Scientist: The target is a MerR family transcriptional regulator from Limosilactobacillus: MESLTQRFRRLFVNSNLRISMTELAKETGVSPRQIRYWERKGYIHSDQDAENANHRFGLVTVCRVITIKYFLDQGYTLAKAVEHEQQHRLTMKIFRQFLADRIENIQQVDSSSGEVDLGPLDDDPTQEVCALIKDGQTSIHLRPRRQ

The starting minibinder is: GKEEMHRFYRRIVDEGVREIKRKYPNVPSSSIQVVAAAILMFLFPEDAEPIFDEVAENNGLNLGQFVDKFMSTPWDVILDILNAVFRLIKEFRQ

Predicted starting complex, target first:
């Protein structure tokens, strides 16, 4: 049986990071008819060569289809699955924004431990925030800011 | 706009290459570009897709080759690129 990695490699080896309707349907288990309906409803978007003639889908849209399908498989209606995908994406955006804003440095100490510098404490910028990760536990500490 | 964000991410990738090449002169610039673009794609998937596509196109990579180049980059180099990207995001933000 072909591994998941081999499936993704085979799919994208011959593509320019865009996949066809047929490939998207095969890889996600969402029929082309359903994908067209989702496009018509505005739940997902595609790049088109000519109007309605050749649909191409980028990685972001593929991930949205996979996520909508995930919620459909949990028993949600399509409208609810789309709503849950949007909420999932919004929640992940908040998490990603936190990462982008606060992480200043990640230092690996060994295979299971490290330190993450989170920058100045907004309420007292003379202090820097640091997270210490060790043995599956995280502790947060203040250190005097150097300048 | 989309053009402003594309220029913002391209600036991060370009400066990341310059910084990492100084520390690791033997690491290919294409590997640094690939790792930086992947990190930006993870953090900002809807905004960074154009720079991700641009890096792949400029280096003649399909997605599988992109992943292979990322995975062949030493972990210490990947970590340094990650830290540079986090710092440059904050540095280049207004």
């Amino acid at each position: 049986m072909e591994s998941l990695t081999q499936r993704f490699r085979r799919l994208f080896v011959n593509s320019n990071l865009r996949i066809s309707m047929t490939e998207l349907a095969k890889e996600t288990g969402v029929s082309p008819r359903q994908i067209r309906y989702w496009e018509r409803k505005g739940y997902i978007h595609s790049d088109q060569d000519a109007e309605n003639a050749n649909h191409r889908f980028g990685l972001v849209t593929v991930c949205r289809v996979i996520t909508i399908k995930y919620f459909l498989d949990q028993g949600y209606t399509l409208a609810k699955a789309v709503e849950h995908e949007q909420q999932h994406r919004l929640t992940m955006k908040i998490f990603r924004q936190f990462l982008a804003d606060r992480i200043e440095n990640i230092q690996q100490v060994d295979s299971s431990s490290g330190e993450v510098d989170l920058g100045p404490l907004d309420d007292d910028p003379t202090q820097e925030v640091c997270a210490l990760i060790k043995d599956g536990q995280t502790s947060i500490h203040l250190r005097p800011r150097r300048q | 706009g989309k053009e402003e964000m594309h220029r913002f991410y391209r600036r991060i990738v370009d400066e990341g290459v310059r910084e990492i090449k100084r520390k690791y002169p033997n690491v290919p610039s294409s590997s640094i570009q690939v790792v930086a673009a992947a990190i930006l794609m993870f953090l900002f998937p809807e905004d960074a897709e154009p720079i991700f596509d641009e890096v792949a196109e400029n280096n003649g990579l399909n997605l599988g080759q992109f992943v292979d180049k990322f995975m062949s980059t030493p972990w210490d180099v990947i970590l340094d690129i990650l830290n540079a990207v986090f710092r440059l995001i904050k540095e280049f933000r207004q």

How does it sit?

Colleague: Binder helices 2 and 5 meet the target around R96 to I106, while helices 3 and 4 cover target F12, L17, L59 and V60 and form salt bridges with several arginines. Every structure and outcome here is computed; none is measured.

Scientist: Take D68L. In binder helix 4, D68 forms a salt bridge with target R9.

Colleague: It is predicted to be harmful, and no reliable pose emerges. Leucine cannot pair with arginine's charge, which may be the cost.

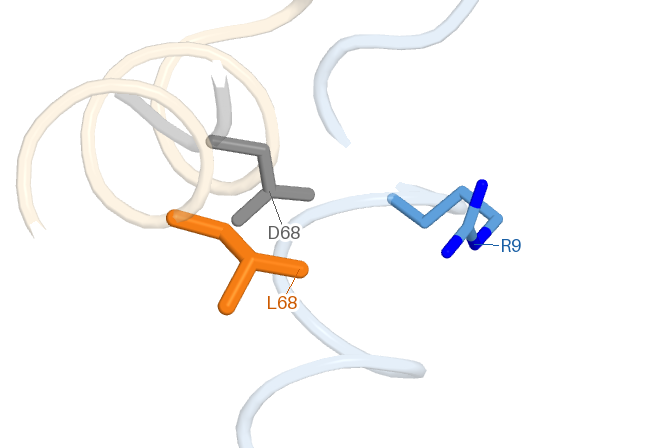
D68L near target R9, with the old side chain gray, the new one orange and target residues blue. In every panel, a dashed line is a polar contact in that particular model; only those that persist from model to model count as bonds in the text.

Scientist: What about L63F, in the same helix? The leucine rests against target F12 and L17.

Colleague: Predicted affinity is about unchanged, so the start remains the running best. The pose is too uncertain to say where the ring goes.

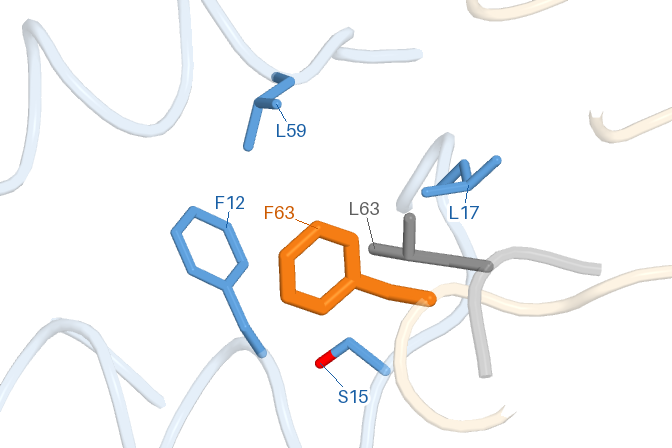
L63F with target F12, S15, L17 and L59.

Scientist: F42, in helix 2, hydrogen-bonds through its backbone to target R96. How does F42D fare?

Colleague: It underperforms in silico, with no dependable pose. Aspartate keeps the backbone, so the trouble may be a charge replacing a hydrophobic ring.

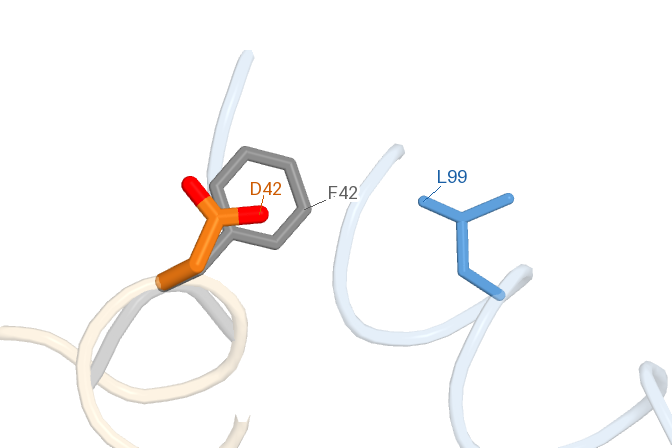
F42D beside target L99.

Scientist: And K90L? This helix 5 lysine hydrogen-bonds to the backbone of target A100 and I103 and touches D101.

Colleague: Predicted affinity falls, and the placement is uncertain. Leucine's side chain cannot donate those hydrogen bonds, a plausible cause.

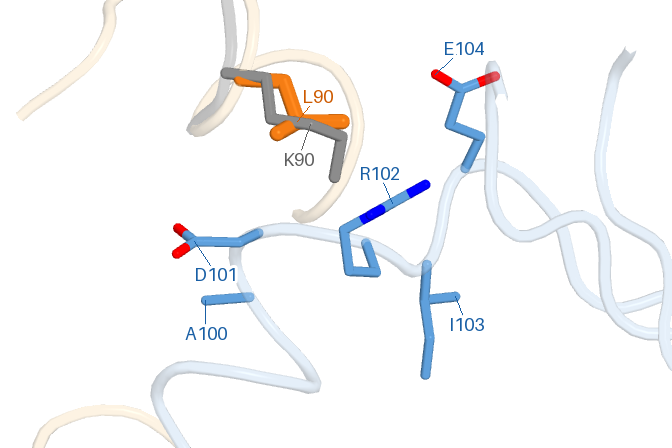
K90L, laid onto the earlier design's pose, with target A100 through E104.

Scientist: One candidate combines M41F and P45Y. M41, in helix 2, only grazes target L59 and V60; P45, in the following loop, leans on target R96.

Colleague: It is expected to be a stronger binder and becomes the running best. F41 packs against L59 and V60, and Y45 spans V60 and R96. Binder F42 and E46 gain contacts, while N83 and F86 lose some. The rings probably cover this hydrophobic patch better, though neither swap can be credited alone.

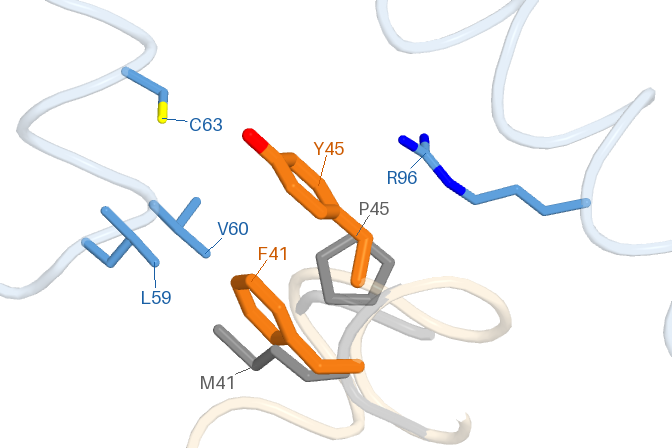
M41F and P45Y with target L59, V60, C63 and R96.

Scientist: Now E49Q with L63H. E49, in helix 3, touches target V60 and hydrogen-bonds to the backbone of L59 and V60. L63 still lies against target F12 and L17.

Colleague: The pair scores far below the running best and yields no trustworthy pose. Glutamine may accept backbone hydrogen bonds less well, or histidine may be too polar for its neighbours.

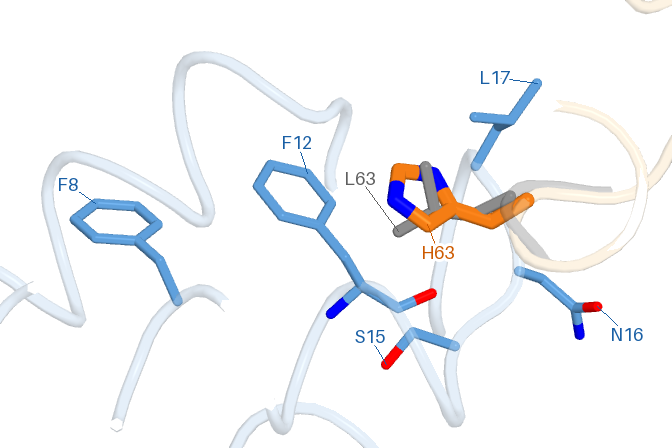
L63H with target F8, F12, S15, N16 and L17.

Scientist: What does D68P do, replacing the aspartate paired with target R9?

Colleague: Predicted affinity falls sharply, and the pose is unresolved. Like leucine, proline gives up the charge, and it may also distort helix 4.

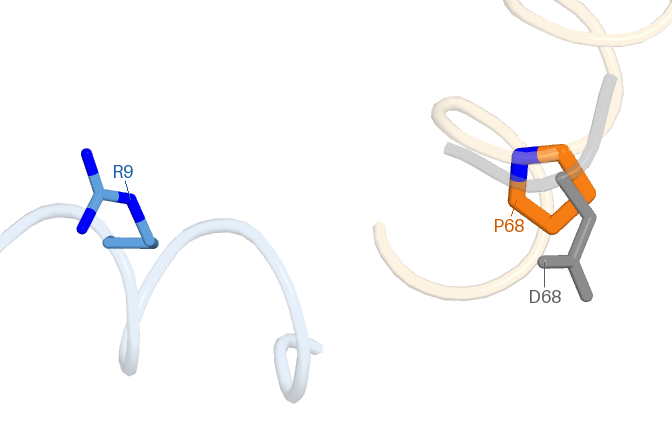
D68P near target R9.

Scientist: Consider E49I with D68E, changing the residues that hold the target's L59 and V60 backbone and its R9.

Colleague: Together they are predicted to be very harmful, with no convincing placement. Isoleucine cannot make E49's hydrogen bonds, and glutamate keeps D68's charge but lengthens its reach. Either could be responsible.

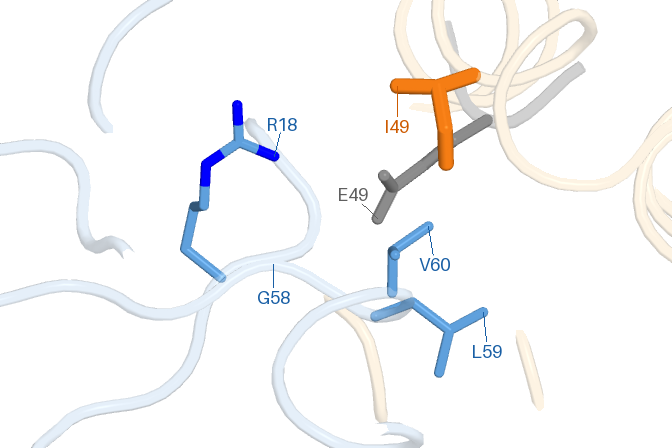
E49I with target R18, G58, L59 and V60.

Scientist: How about F42R with A56T? F42 now touches target L99 as well as bonding to R96, and A56, in helix 3, sits against target L17.

Colleague: This candidate underperforms badly in silico and has no clear pose. Charge at binder position 42 is again a suspect, but the bulkier threonine might also crowd L17.

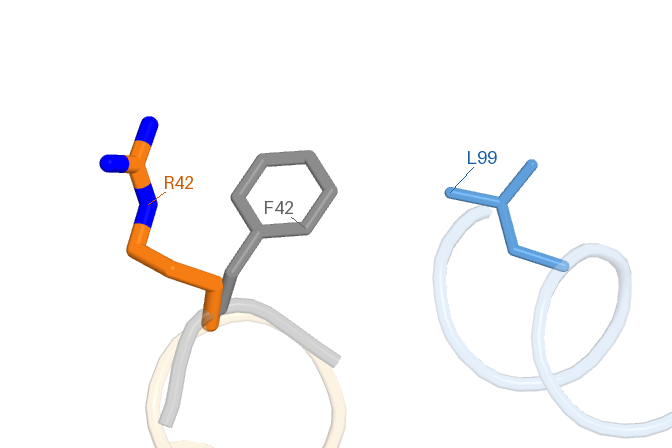
F42R beside target L99.

Scientist: Then E57R, where the binder's glutamate has no lasting contact with the target?

Colleague: Predicted affinity rises, so the swap joins the running best. The arginine makes no steady contact either, although binder N83 regains its packing against target I106. The contacts don't really explain the gain.

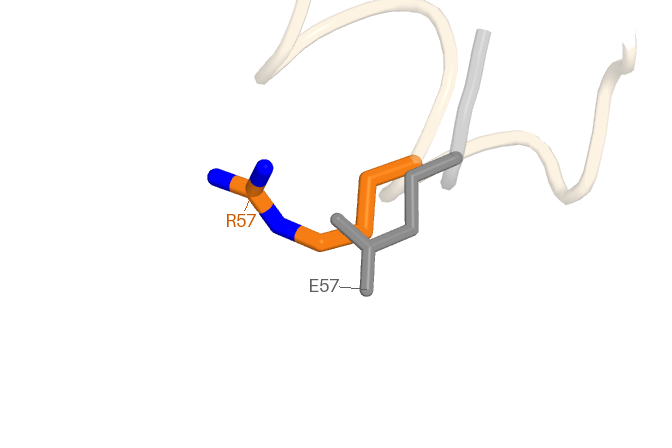
E57R, with no target residue close enough to draw.

Scientist: What happens with L63F on this background? The leucine touches target F12 and L17 and shares a backbone hydrogen bond with S15.

Colleague: It scores far above the running best and takes its place. F63 nestles against target T5, F8, R9 and L59, and its backbone now bonds to F12. Binder N62 gains contact with target N14, and G64 and V67 with R9. The ring appears to seat this stretch more snugly. Since the same swap was neutral earlier, its benefit seems to depend on one or more of the swaps adopted since.

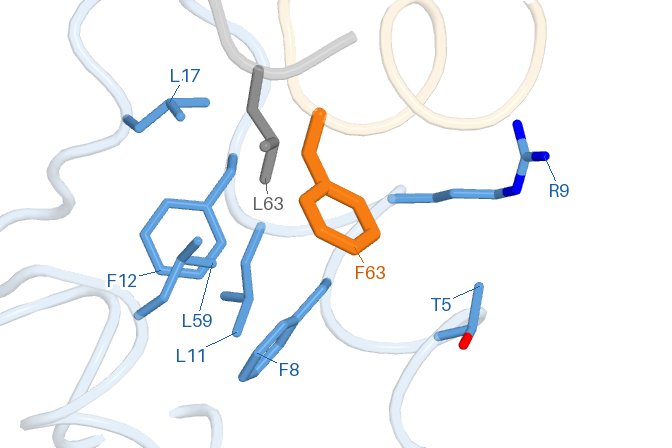
L63F with target T5, F8, R9, L11, F12, L17 and L59.

Scientist: Next is F52L with D76E. F52, in helix 3, packs against target L17 and L59; D76, in helix 5, has no steady target partner.

Colleague: A much weaker binder is expected. L52 keeps L17 but misses L59, and E76 stays unengaged. Binder E49 gains a salt bridge with target R18, but N62, F63 and G64 each lose a contact. The smaller side chain is a suspect, though the pair cannot settle that.

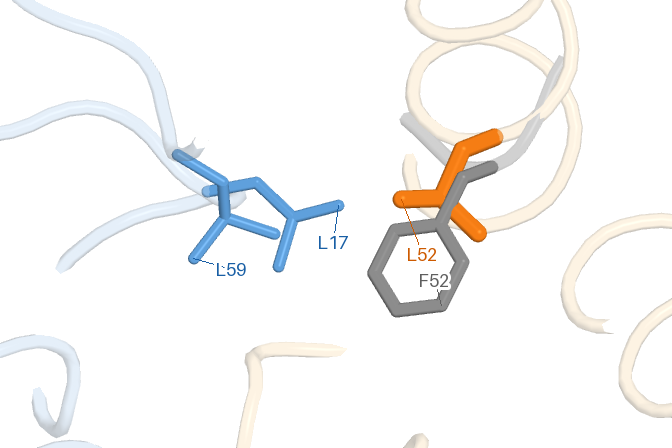
F52L with target L17 and L59.

Scientist: And F52K, putting lysine where the ring meets those two target leucines?

Colleague: Predicted affinity falls steeply. K52 hardly reaches either, and binder N62 and V67 lose packing too. A flexible, charged chain seems a poor cover for this hydrophobic surface.

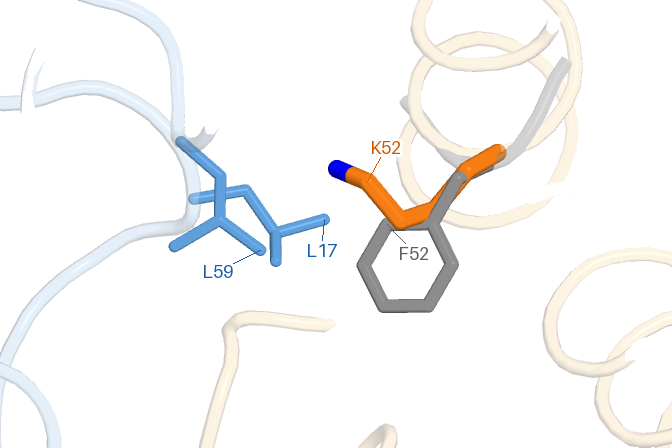
F52K with target L17 and L59.

Scientist: What of Q65E with F70Y? Both sit in helix 4 without consistently touching the target.

Colleague: They score well below the running best. Neither new residue engages the target, yet binder F63 trades target T5 and R9 for L17, and N62 loses its packing against N14. Helix 4 may shift, but the cause is unclear.

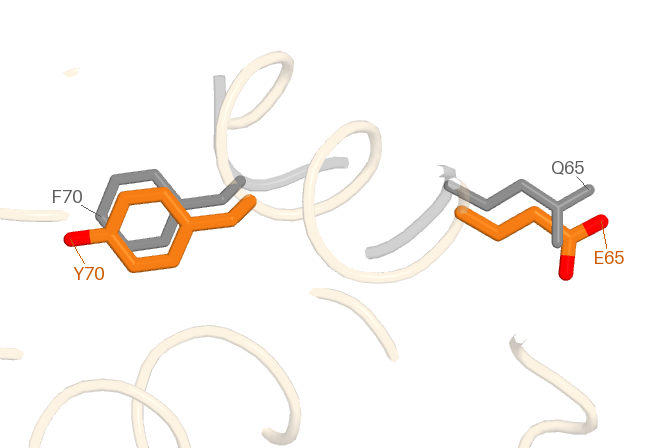
Q65E and F70Y, with no target residue close enough to draw.

Scientist: And F52L alone, replacing the ring against target L17 and L59?

Colleague: It is predicted to be very harmful, even without D76E. Leucine again reaches only L17, while binder F63 moves off target T5 and onto F12 and L17. Hydrophobicity alone seems insufficient; the ring's size and shape probably let it bridge both leucines.

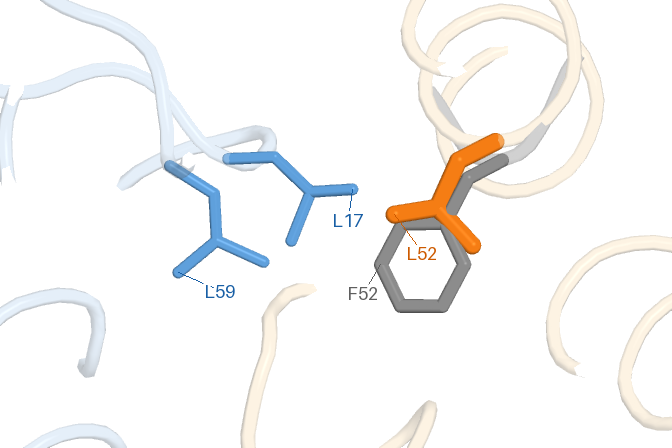
F52L alone, with target L17 and L59.

Scientist: Which design is best overall?

Colleague: The one carrying M41F, P45Y, E57R and L63F. It scores far above the start, with a confidently predicted interface: GKEEMHRFYRRIVDEGVREIKRKYPNVPSSSIQVVAAAILFFLFYEDAEPIFDEVARNNGLNFGQFVDKFMSTPWDVILDILNAVFRLIKEFRQ

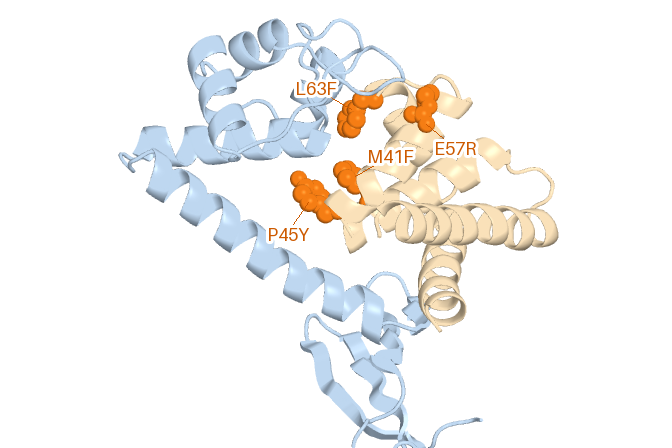
The final complex, target pale blue and binder pale orange, with side chains that differ from the start as orange spheres.

Scientist: So what does this target want from a binder?

Colleague: The predictions favor aromatic rings on its hydrophobic patches: binder F52 across target L17 and L59, F63 by F8 and R9 in this final background, F41 and Y45 together around V60, and F42 at L99. They also favor keeping the polar partners, D68 for target R9 and K90 for the A100 and I103 backbone. E49 probably belongs with them, though it changes only in pairs, and R57 is favored for unclear reasons.

They argue against charge at binder positions 42 and 52, a smaller side chain at 52, leucine or proline at 68, and assuming that residues with no target contact are free to change.